Mutational analysis of a nanobody designed against ribosomal protein bS20

The target is small ribosomal subunit protein bS20 from unclassified Bdellovibrionales.

Target sequence, possibly one domain of the protein: MARHKSSVKRAKQTLVKTERNKVKKSLTRNIVKKVRAEISAGSIDKAKELLPMAQSLLAKAAKSSAISKVTASRIVSRLAKHLAK

Starting nanobody, numbered sequentially along the chain: QVQLVESGGGLVQAGGSLRLSCAASGRTYLFDAMGWFRQAPGKEREFVAAISLKSPSTYYADSVKGRFTISRDNAKNTVYLQMNSLKPEDTAVYYCAAFLSLRNARGGSGFVLYWGQGTQVTVSS

Computed backbone of the complex, before any changes:
């Protein structure tokens, strides 16, 4: 009985890519939550300091298609508007 | 930008002790936990220990519990790994790592925001 080695290799690569995207999604959720928590605590200066990291993690997630580019842009825009006040 | 610089590695006899240091500089407000991974030749990088920078909480790999102690000095932005009762199996390059939270450290190396360059620890029998 012959196994389909090309199918096994593609399935393994898909699992690795899926896990990497899951990590990227989790990091974006965590950093956005951290920015929002600082805003809620009244720590606007700390939230502003975190914004570049949020932008970077969202951009990385969008580049790898872990989230859509539209979603990433919308989140960054809303955070930036909130902090500009 | 964040820079993590390890020190304290070296050659030590089995049963001996070493203390590793990792000094963080730059935008250290970007992370709330720090820790250590290690990589032996031909093996995958594995978690060793992590500590929260906001609370007393720590987390250790089972293979090092009771022998290694992680601690911190927030005034110096530095974490330490005290390694006692060293075994040849502890021989590895030790990497400092920074995380958004201690919970992320439990999620593995994919959650590391910043890595140090590593320091070699060699335990001879």
């Amino acid at each position: 009985m012959a196994r389909h080695k090309s199918s096994v290799k593609r399935a393994k690569q898909t699992l690795v890519k899926t896990e990497r995207n899951k990590v990227k999604k989790s990091l974006t959720r965590n950093i956005v939550k951290k920015v929002r928590a600082e805003i809620s605590a009244g720590s606007i200066d700390k939230a502003k300091e975190l914004l570049p990291m949020a932008q970077s993690l969202l951009a990385k997630a969008a580049k790898s298609s872990a989230i859509s580019k539209v979603t990433a842009s919308r989140i960054v825009s809303r955070l930036a508007k909130h902090l500009a006040k | 930008q964040v820079q993590l610089v390890e020190s304290g590695g070296g050659l030590v006899q089995a049963g001996g002790s070493l203390r590793l240091s990792c000094a963080a500089s730059g935008r250290t407000y970007l992370f709330d936990a720090m820790g250590w991974f290690r990589q032996a030749p031909g093996k995958e990088r594995e978690f060793v220990a992590a500590i929260s920078l906001k609370s007393p909480s720590t987390y250790y790999a089972d293979s090092v519990k009771g022998r290694f102690t992680i601690s911190r000095d927030n005034a110096k932005n530095t974490v330490y790994l005290q390694m006692n009762s060293l075994k040849p199996e502890d021989t590895a390059v030790y990497y400092c790592a920074a995380f958004l939270s201690l919970r992320n450290a439990r999620g593995g190396s994919g959650f590391v925001l910043y890595w140090g360059q590593g320091t070699q620890v060699t335990v001879s029998s």

All structures and binding outcomes described here are computational estimates, and none has been measured.

1. With G110E, L113D and Y114A in the nanobody's CDR3, predicted binding falls sharply, and no reliable pose emerges. In the starting design, binder L113 and Y114 rest against target M53, while binder G110 grazes target V23 and L27. Placing two carboxylates beside these nonpolar residues while removing an aromatic ring probably disrupts the packing. The starting design remains the reference, meaning the best design so far and the basis of the next step.

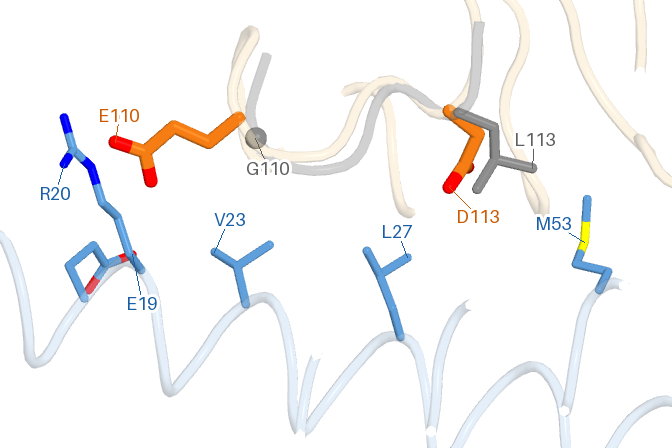
G110E and L113D are overlaid on the earlier pose near target V23, L27 and M53, with old side chains gray, new ones orange and target residues blue. Throughout, dashed lines are the polar contacts of just the one model drawn; a bond that most other predictions lack is treated as absent in the text.

2. The R27Y, L100I, F111I and L113E variant is predicted to bind the target far worse and cannot be placed with confidence. In the reference, binder R27 in CDR1 only brushes target E49. In CDR3, L100 lies against target N30 and I31, and F111 covers target V23, S26 and L27. Beta-branched isoleucine may fit these helical surfaces poorly, and position 113 again brings an acid toward target M53.

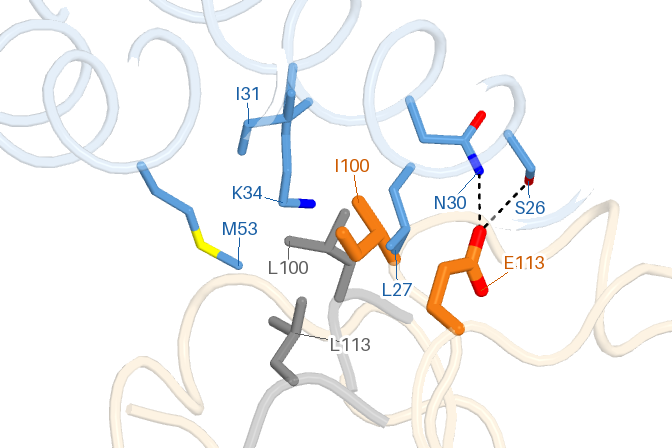
L100I and L113E are shown with target L27, N30, I31 and M53.

3. This step evaluates Y29N, L30F and N104E, and the binder is expected to bind about as strongly as the reference. Binder N29 replaces packing against target E49 with a hydrogen bond. The larger F30 keeps target L50 and M53 and also reaches E49, while binder E104 preserves the hydrogen bond to target N30. The same partners stay engaged, which may explain the even result, and the mutations are not retained.

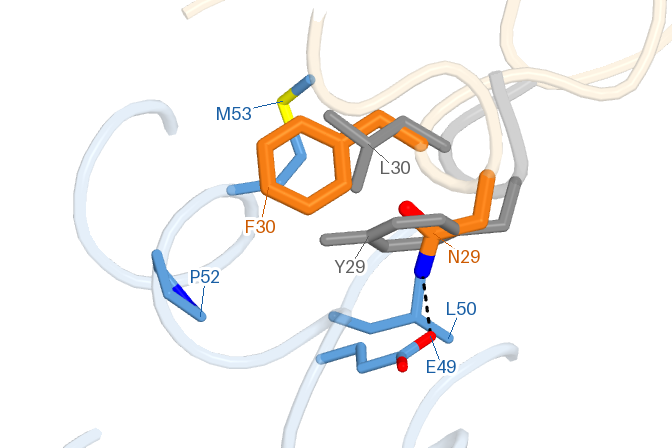
L30F and Y29N are shown with target E49, L50, P52 and M53.

4. With Y29S, L30S and F111Y in place, predicted binding rises. Binder S29 hydrogen-bonds to target E49, where the tyrosine only packed, and S30 keeps target M53 but releases L50. Binder Y111 covers target V23 and L27 without the former S26 contact, and binder R27 now settles against target P52. Smaller side chains may let CDR1 seat more comfortably, although no single mutation can be credited. This variant becomes the reference.

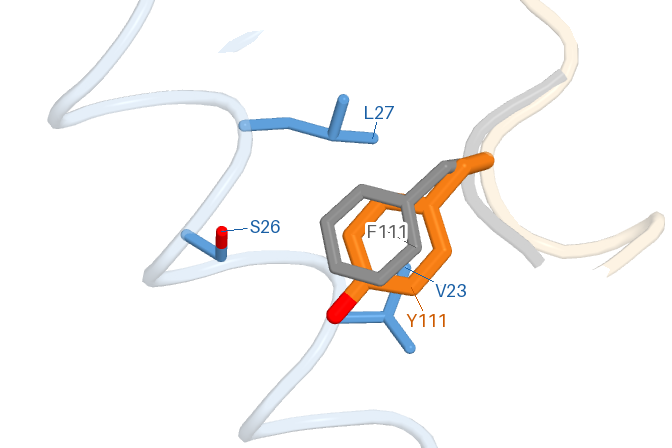
F111Y is shown with target V23, S26 and L27.

5. The K54R, G110L and L113I variant is modelled as binding far worse, with no dependable pose. In the reference, binder K54 in CDR2 has no steady partner, G110 sits close to target V23 and L27, and L113 meets target M53. Leucine at 110 may crowd the helix or prevent a loop conformation that glycine allows, but the three effects are not separated.

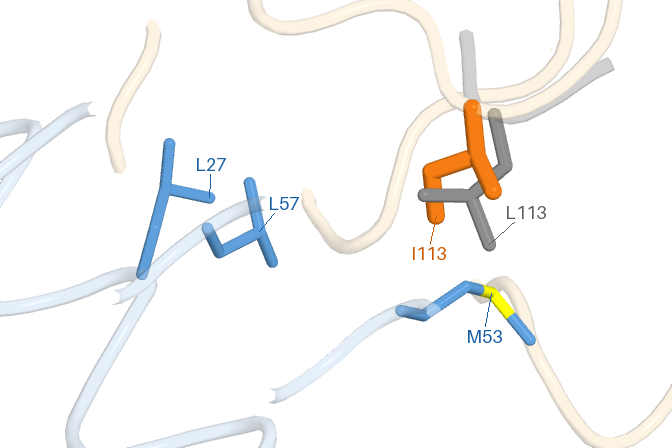
L113I is shown with target L27, M53 and L57.

6. This step evaluates S101D, G107R, L113I and Y114R, and the binder is predicted to bind much more strongly than the reference. Two previously unengaged CDR3 positions join the interface: D101 hydrogen-bonds to target N30 and forms a salt bridge with target K34, and R107 hydrogen-bonds to target S26. Binder L100 adds a backbone hydrogen bond to target K34, and I113 keeps the packing against target M53. Binder R114 leaves M53 and lies near the similarly charged target K60. The new polar bonds plausibly outweigh that repulsion. All four mutations enter the reference.

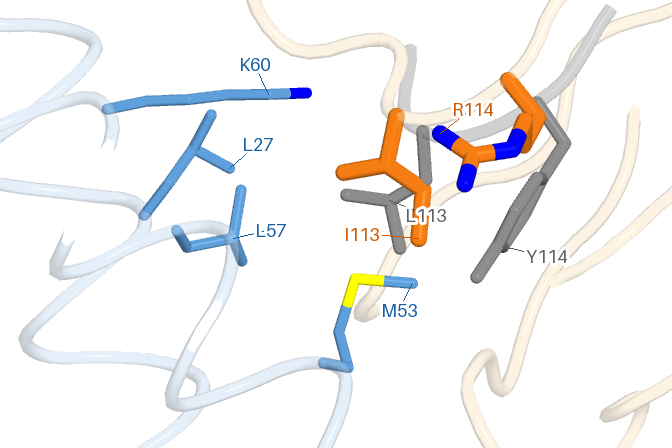
L113I and Y114R are shown with target L27, M53, L57 and K60.

7. With S30V, D32N, L100Y and R107N in place, computed binding falls steeply, and the complex has no trustworthy pose. D32N removes the charge behind a CDR1 salt bridge to target K34, and R107N shortens the side chain that reaches target S26. Tyrosine may also be too bulky or polar where binder L100 meets target L27, N30 and I31. The effect of valine beside target M53 is unclear.

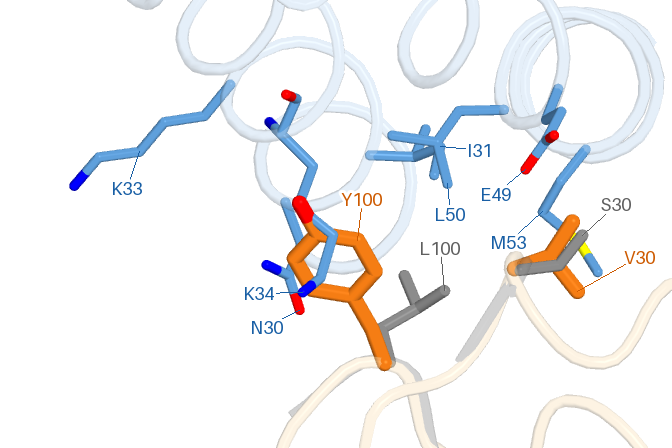
L100Y and S30V are overlaid on the earlier pose near target N30, I31, K34 and M53.

8. The R27Y, S29K, S30Y and R114E variant is predicted to bind the target worse. Binder Y27 trades target P52 for packing and a hydrogen bond with target E49, and K29 replaces the serine's hydrogen bond to E49 with a salt bridge and packing. Binder Y30 stays on target M53, which E114 grazes, and the repulsion with target K60 disappears. These contacts look favorable and do not explain the decline.

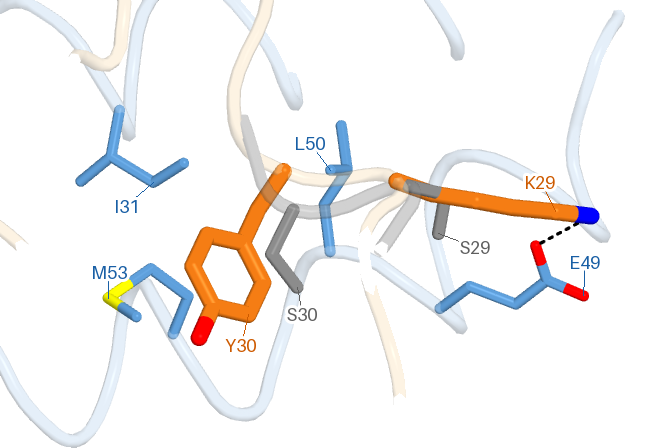
S30Y and S29K are shown with target I31, E49, L50 and M53.

9. This step evaluates S29Y, S30K, D101S and Y111F, and the binder is expected to bind much more weakly than the reference. Binder Y29 and K30 keep their positions' contacts and both add target L50. Binder F111 covers target V23, S26 and L27, just as Y111 does in the current reference. Binder S101, however, loses both target N30 and K34, and the L100 backbone bond to K34 also goes. Losing this polar network is the likeliest cause, even though binder R114 no longer sits near target K60.

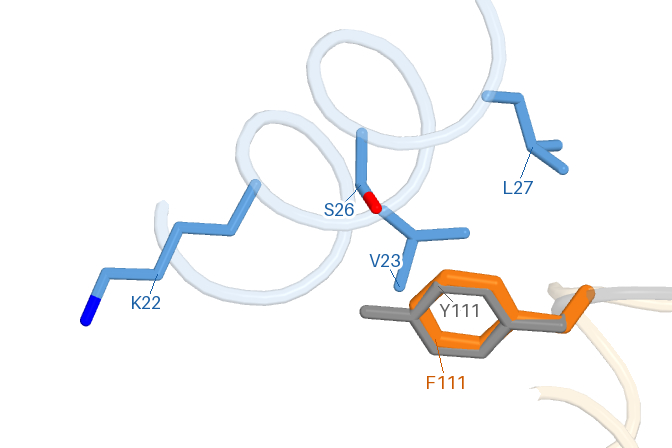
Y111F is shown with target K22, V23, S26 and L27.

10. With S30A, F31Y, D101N and I113L in place, predicted binding falls. Binder A30 retains target M53, previously unengaged position 31 now brushes it, and L113 extends from M53 to target L27 and L57. Binder N101 resembles aspartate in shape but is uncharged, so it forms no salt bridge to target K34, and it only grazes target N30. The L100 backbone bond is lost again. Wider packing and relief from target K60 apparently fail to compensate.

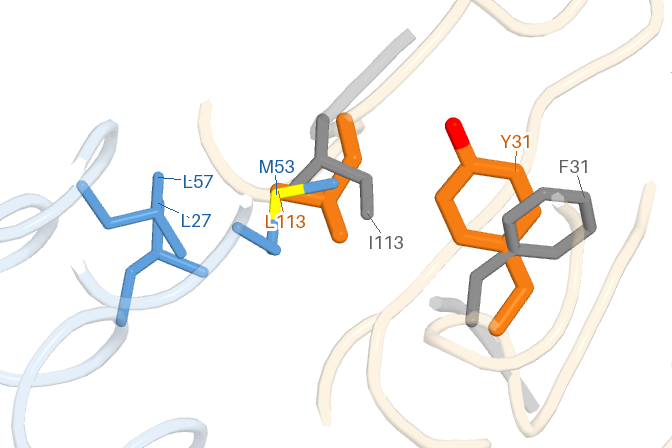
I113L and F31Y are shown with target L27, M53 and L57.

11. The R103L, N104S and Y111R variant is computed to bind far worse, and its placement is unresolved. In the reference, binder R103 has no stable contact, N104 hydrogen-bonds to target N30, and Y111 spans target V23, S26 and L27. Arginine is probably a poor substitute for a ring on that largely nonpolar patch, and serine may be too short to reach N30.

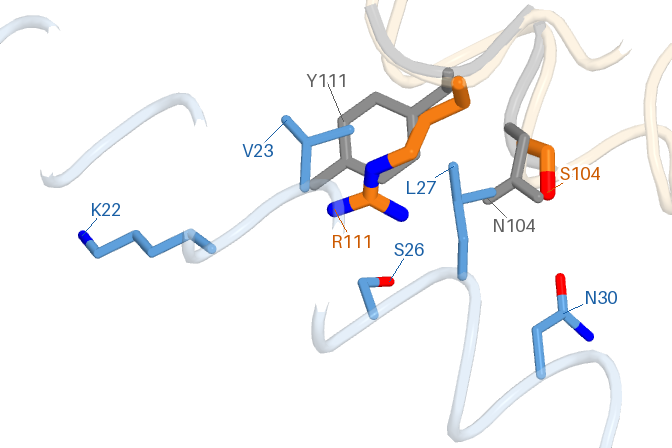
Y111R and N104S are overlaid on the earlier pose near target V23, S26, L27 and N30.

12. This step evaluates R27L, N104G, R107E and R114L, and the binder is predicted to bind much more weakly than the reference, in a shifted pose. Binder L27 moves from target P52 to K46 and E49, and L114 has no steady partner. Binder G104 and E107 give up the hydrogen bonds to target N30 and S26, with E107 pairing with target R20 instead. Although binder L100 gains packing against target K34, D101 loses its salt bridge and Y111 leaves target S26. The new ion pair seems a poor exchange for the original network.

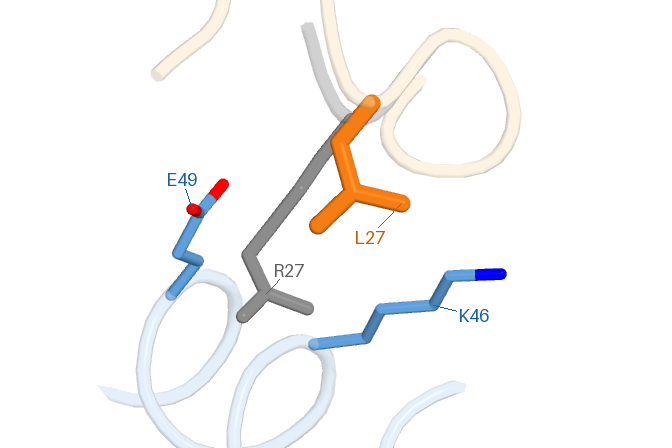
R27L is shown near target K46 and E49, with the old binder overlaid on the new pose.

13. With S30L, D101R and G110D in place, modelled binding falls. Binder L30 adds target L50, D110 presses on target V23, and R27 bonds to the backbone of target E49. Binder R101, however, merely leans on target N30 and sits near target K33, while binder K54 and R107 approach target K34 and K22, respectively. The L100 backbone bond and the I113 contact with target M53 disappear, as does the repulsion at target K60. Replacing a salt bridge with positive charge along this lysine-rich helix is probably costly.

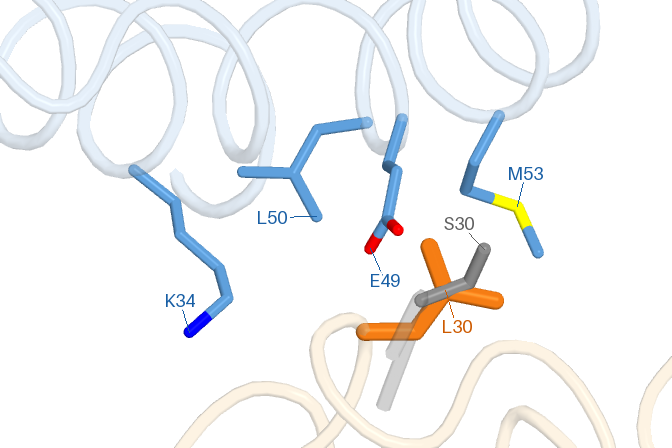
S30L is shown with target K34, E49, L50 and M53.

14. The R27Y, D101A and G110L variant is expected to bind far worse and yields no credible pose. Alanine cannot make the bonds that binder D101 forms with target N30 and K34, and leucine again adds bulk where glycine skims target V23 and L27. Either could contribute, as could replacing the arginine that rests on target P52.

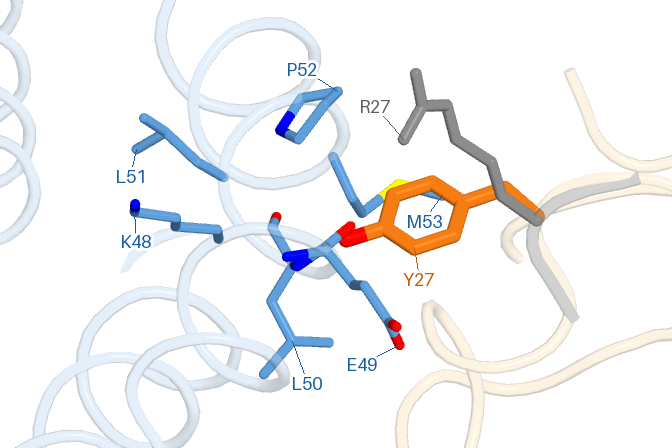
R27Y is overlaid on the earlier pose near target E49, P52 and M53.

15. This step evaluates S30T, L100F, D101Y and R103E, and the binder is predicted to bind about as strongly as the reference. Binder T30 keeps target M53, and position 103 stays unengaged. Binder F100 retains target L27, N30 and I31 and also packs against K34, M53 and L57, while Y101 lies against target N30 and K34 without the aspartate's polar bonds. Binder Y111 loses target L27, I113 loses target M53, and R114 moves clear of target K60. Aromatic packing appears to offset the lost contacts, and the reference is unchanged.

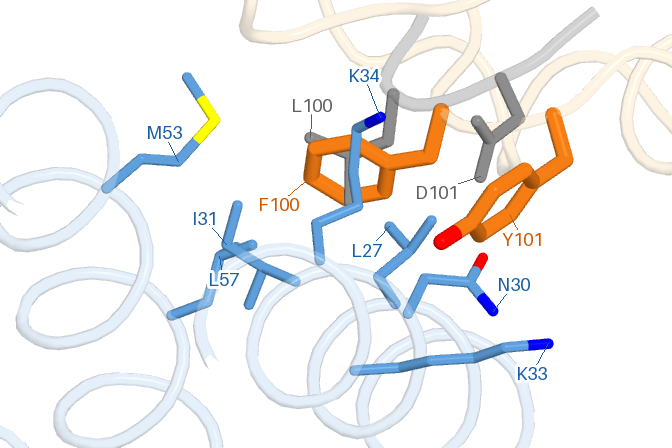
L100F and D101Y are shown with target L27, N30, I31, K34, M53 and L57.

16. With R27F, D32E, R107N and R114K in place, predicted binding drops sharply and the pose moves. Binder F27 leaves target P52 for E38, K46, E49 and L50. Binder E32 keeps the salt bridge to target K34, N107 only grazes target V23, and K114 is unengaged. Binder Q1, L100 and N104 gain contacts, but the hydrogen bonds from S29, position 107 and the L100 backbone are lost, along with the D101 salt bridge. The displacement seems to cost more than the added contacts return.

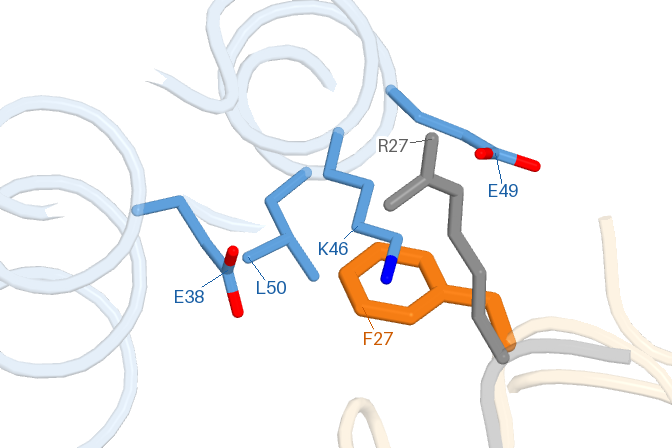
R27F is shown near target E38, K46, E49 and L50, with the old binder overlaid on the new pose.

17. The L100V, G110R, Y111I and R114S variant is predicted to bind far worse, with no well-defined pose. The shorter V100 and nonaromatic I111 probably cover less of the target helix from V23 to I31, and R110 places a large cation where glycine lies beside nonpolar residues. Any benefit from removing the charge near target K60 is not enough.

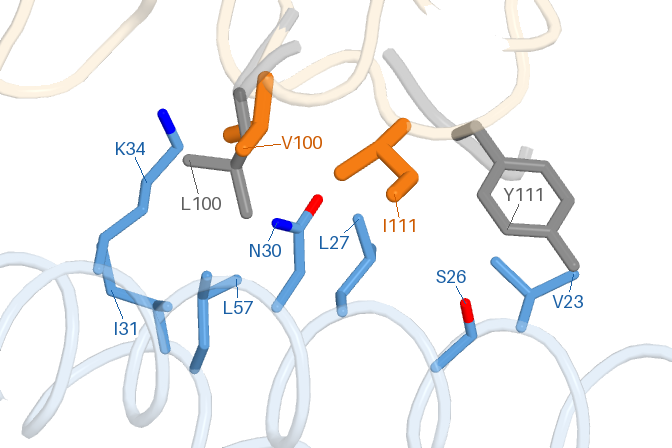
L100V and Y111I are overlaid on the earlier pose near target V23, S26, L27, N30 and I31.

The best design overall is that of step 6, which carries Y29S, L30S and F111Y from step 4 together with S101D, G107R, L113I and Y114R. Its interface is modelled with confidence, and it is predicted to bind far better than the starting nanobody.

Final sequence: QVQLVESGGGLVQAGGSLRLSCAASGRTSSFDAMGWFRQAPGKEREFVAAISLKSPSTYYADSVKGRFTISRDNAKNTVYLQMNSLKPEDTAVYYCAAFLDLRNARRGSGYVIRWGQGTQVTVSS

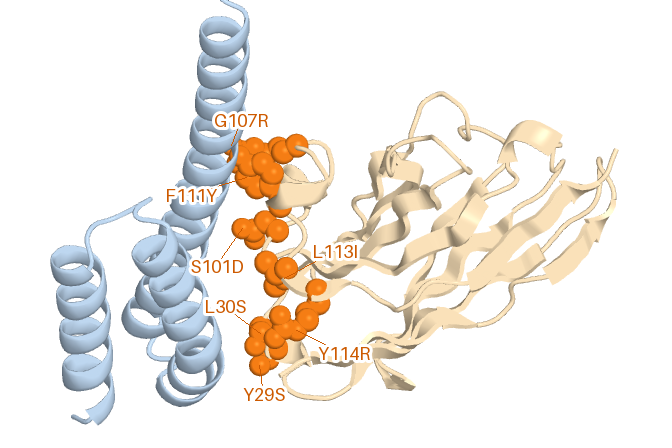
The final complex is shown with the target pale blue, the binder pale orange and the side chains that differ from the start as orange spheres.

Because mutations are always tested in groups, the preferences of this target are inferences. The predictions favor a polar network on target S26, N30 and K34: binder D32 and D101 pair with K34, D101 and N104 hydrogen-bond to N30, and R107 reaches S26. Beside it they favor hydrophobic cover, with leucine at binder position 100 on target L27 and I31, an aromatic ring at 111 over target V23 and L27, and isoleucine or leucine at 113 on target M53. A variant carrying both F100 and Y101 offers a comparable alternative based on packing. In CDR1, the best design has small serines at 29 and 30 facing target E49 and M53, with R27 on target P52.

The predictions disfavor variants that replace binder G110 or R107, put an acid at 113, remove the ring at 111, or give up the negative charge at 101 without compensating packing. Additional contacts bring no predicted gain when they come at the expense of the network around target N30 and K34.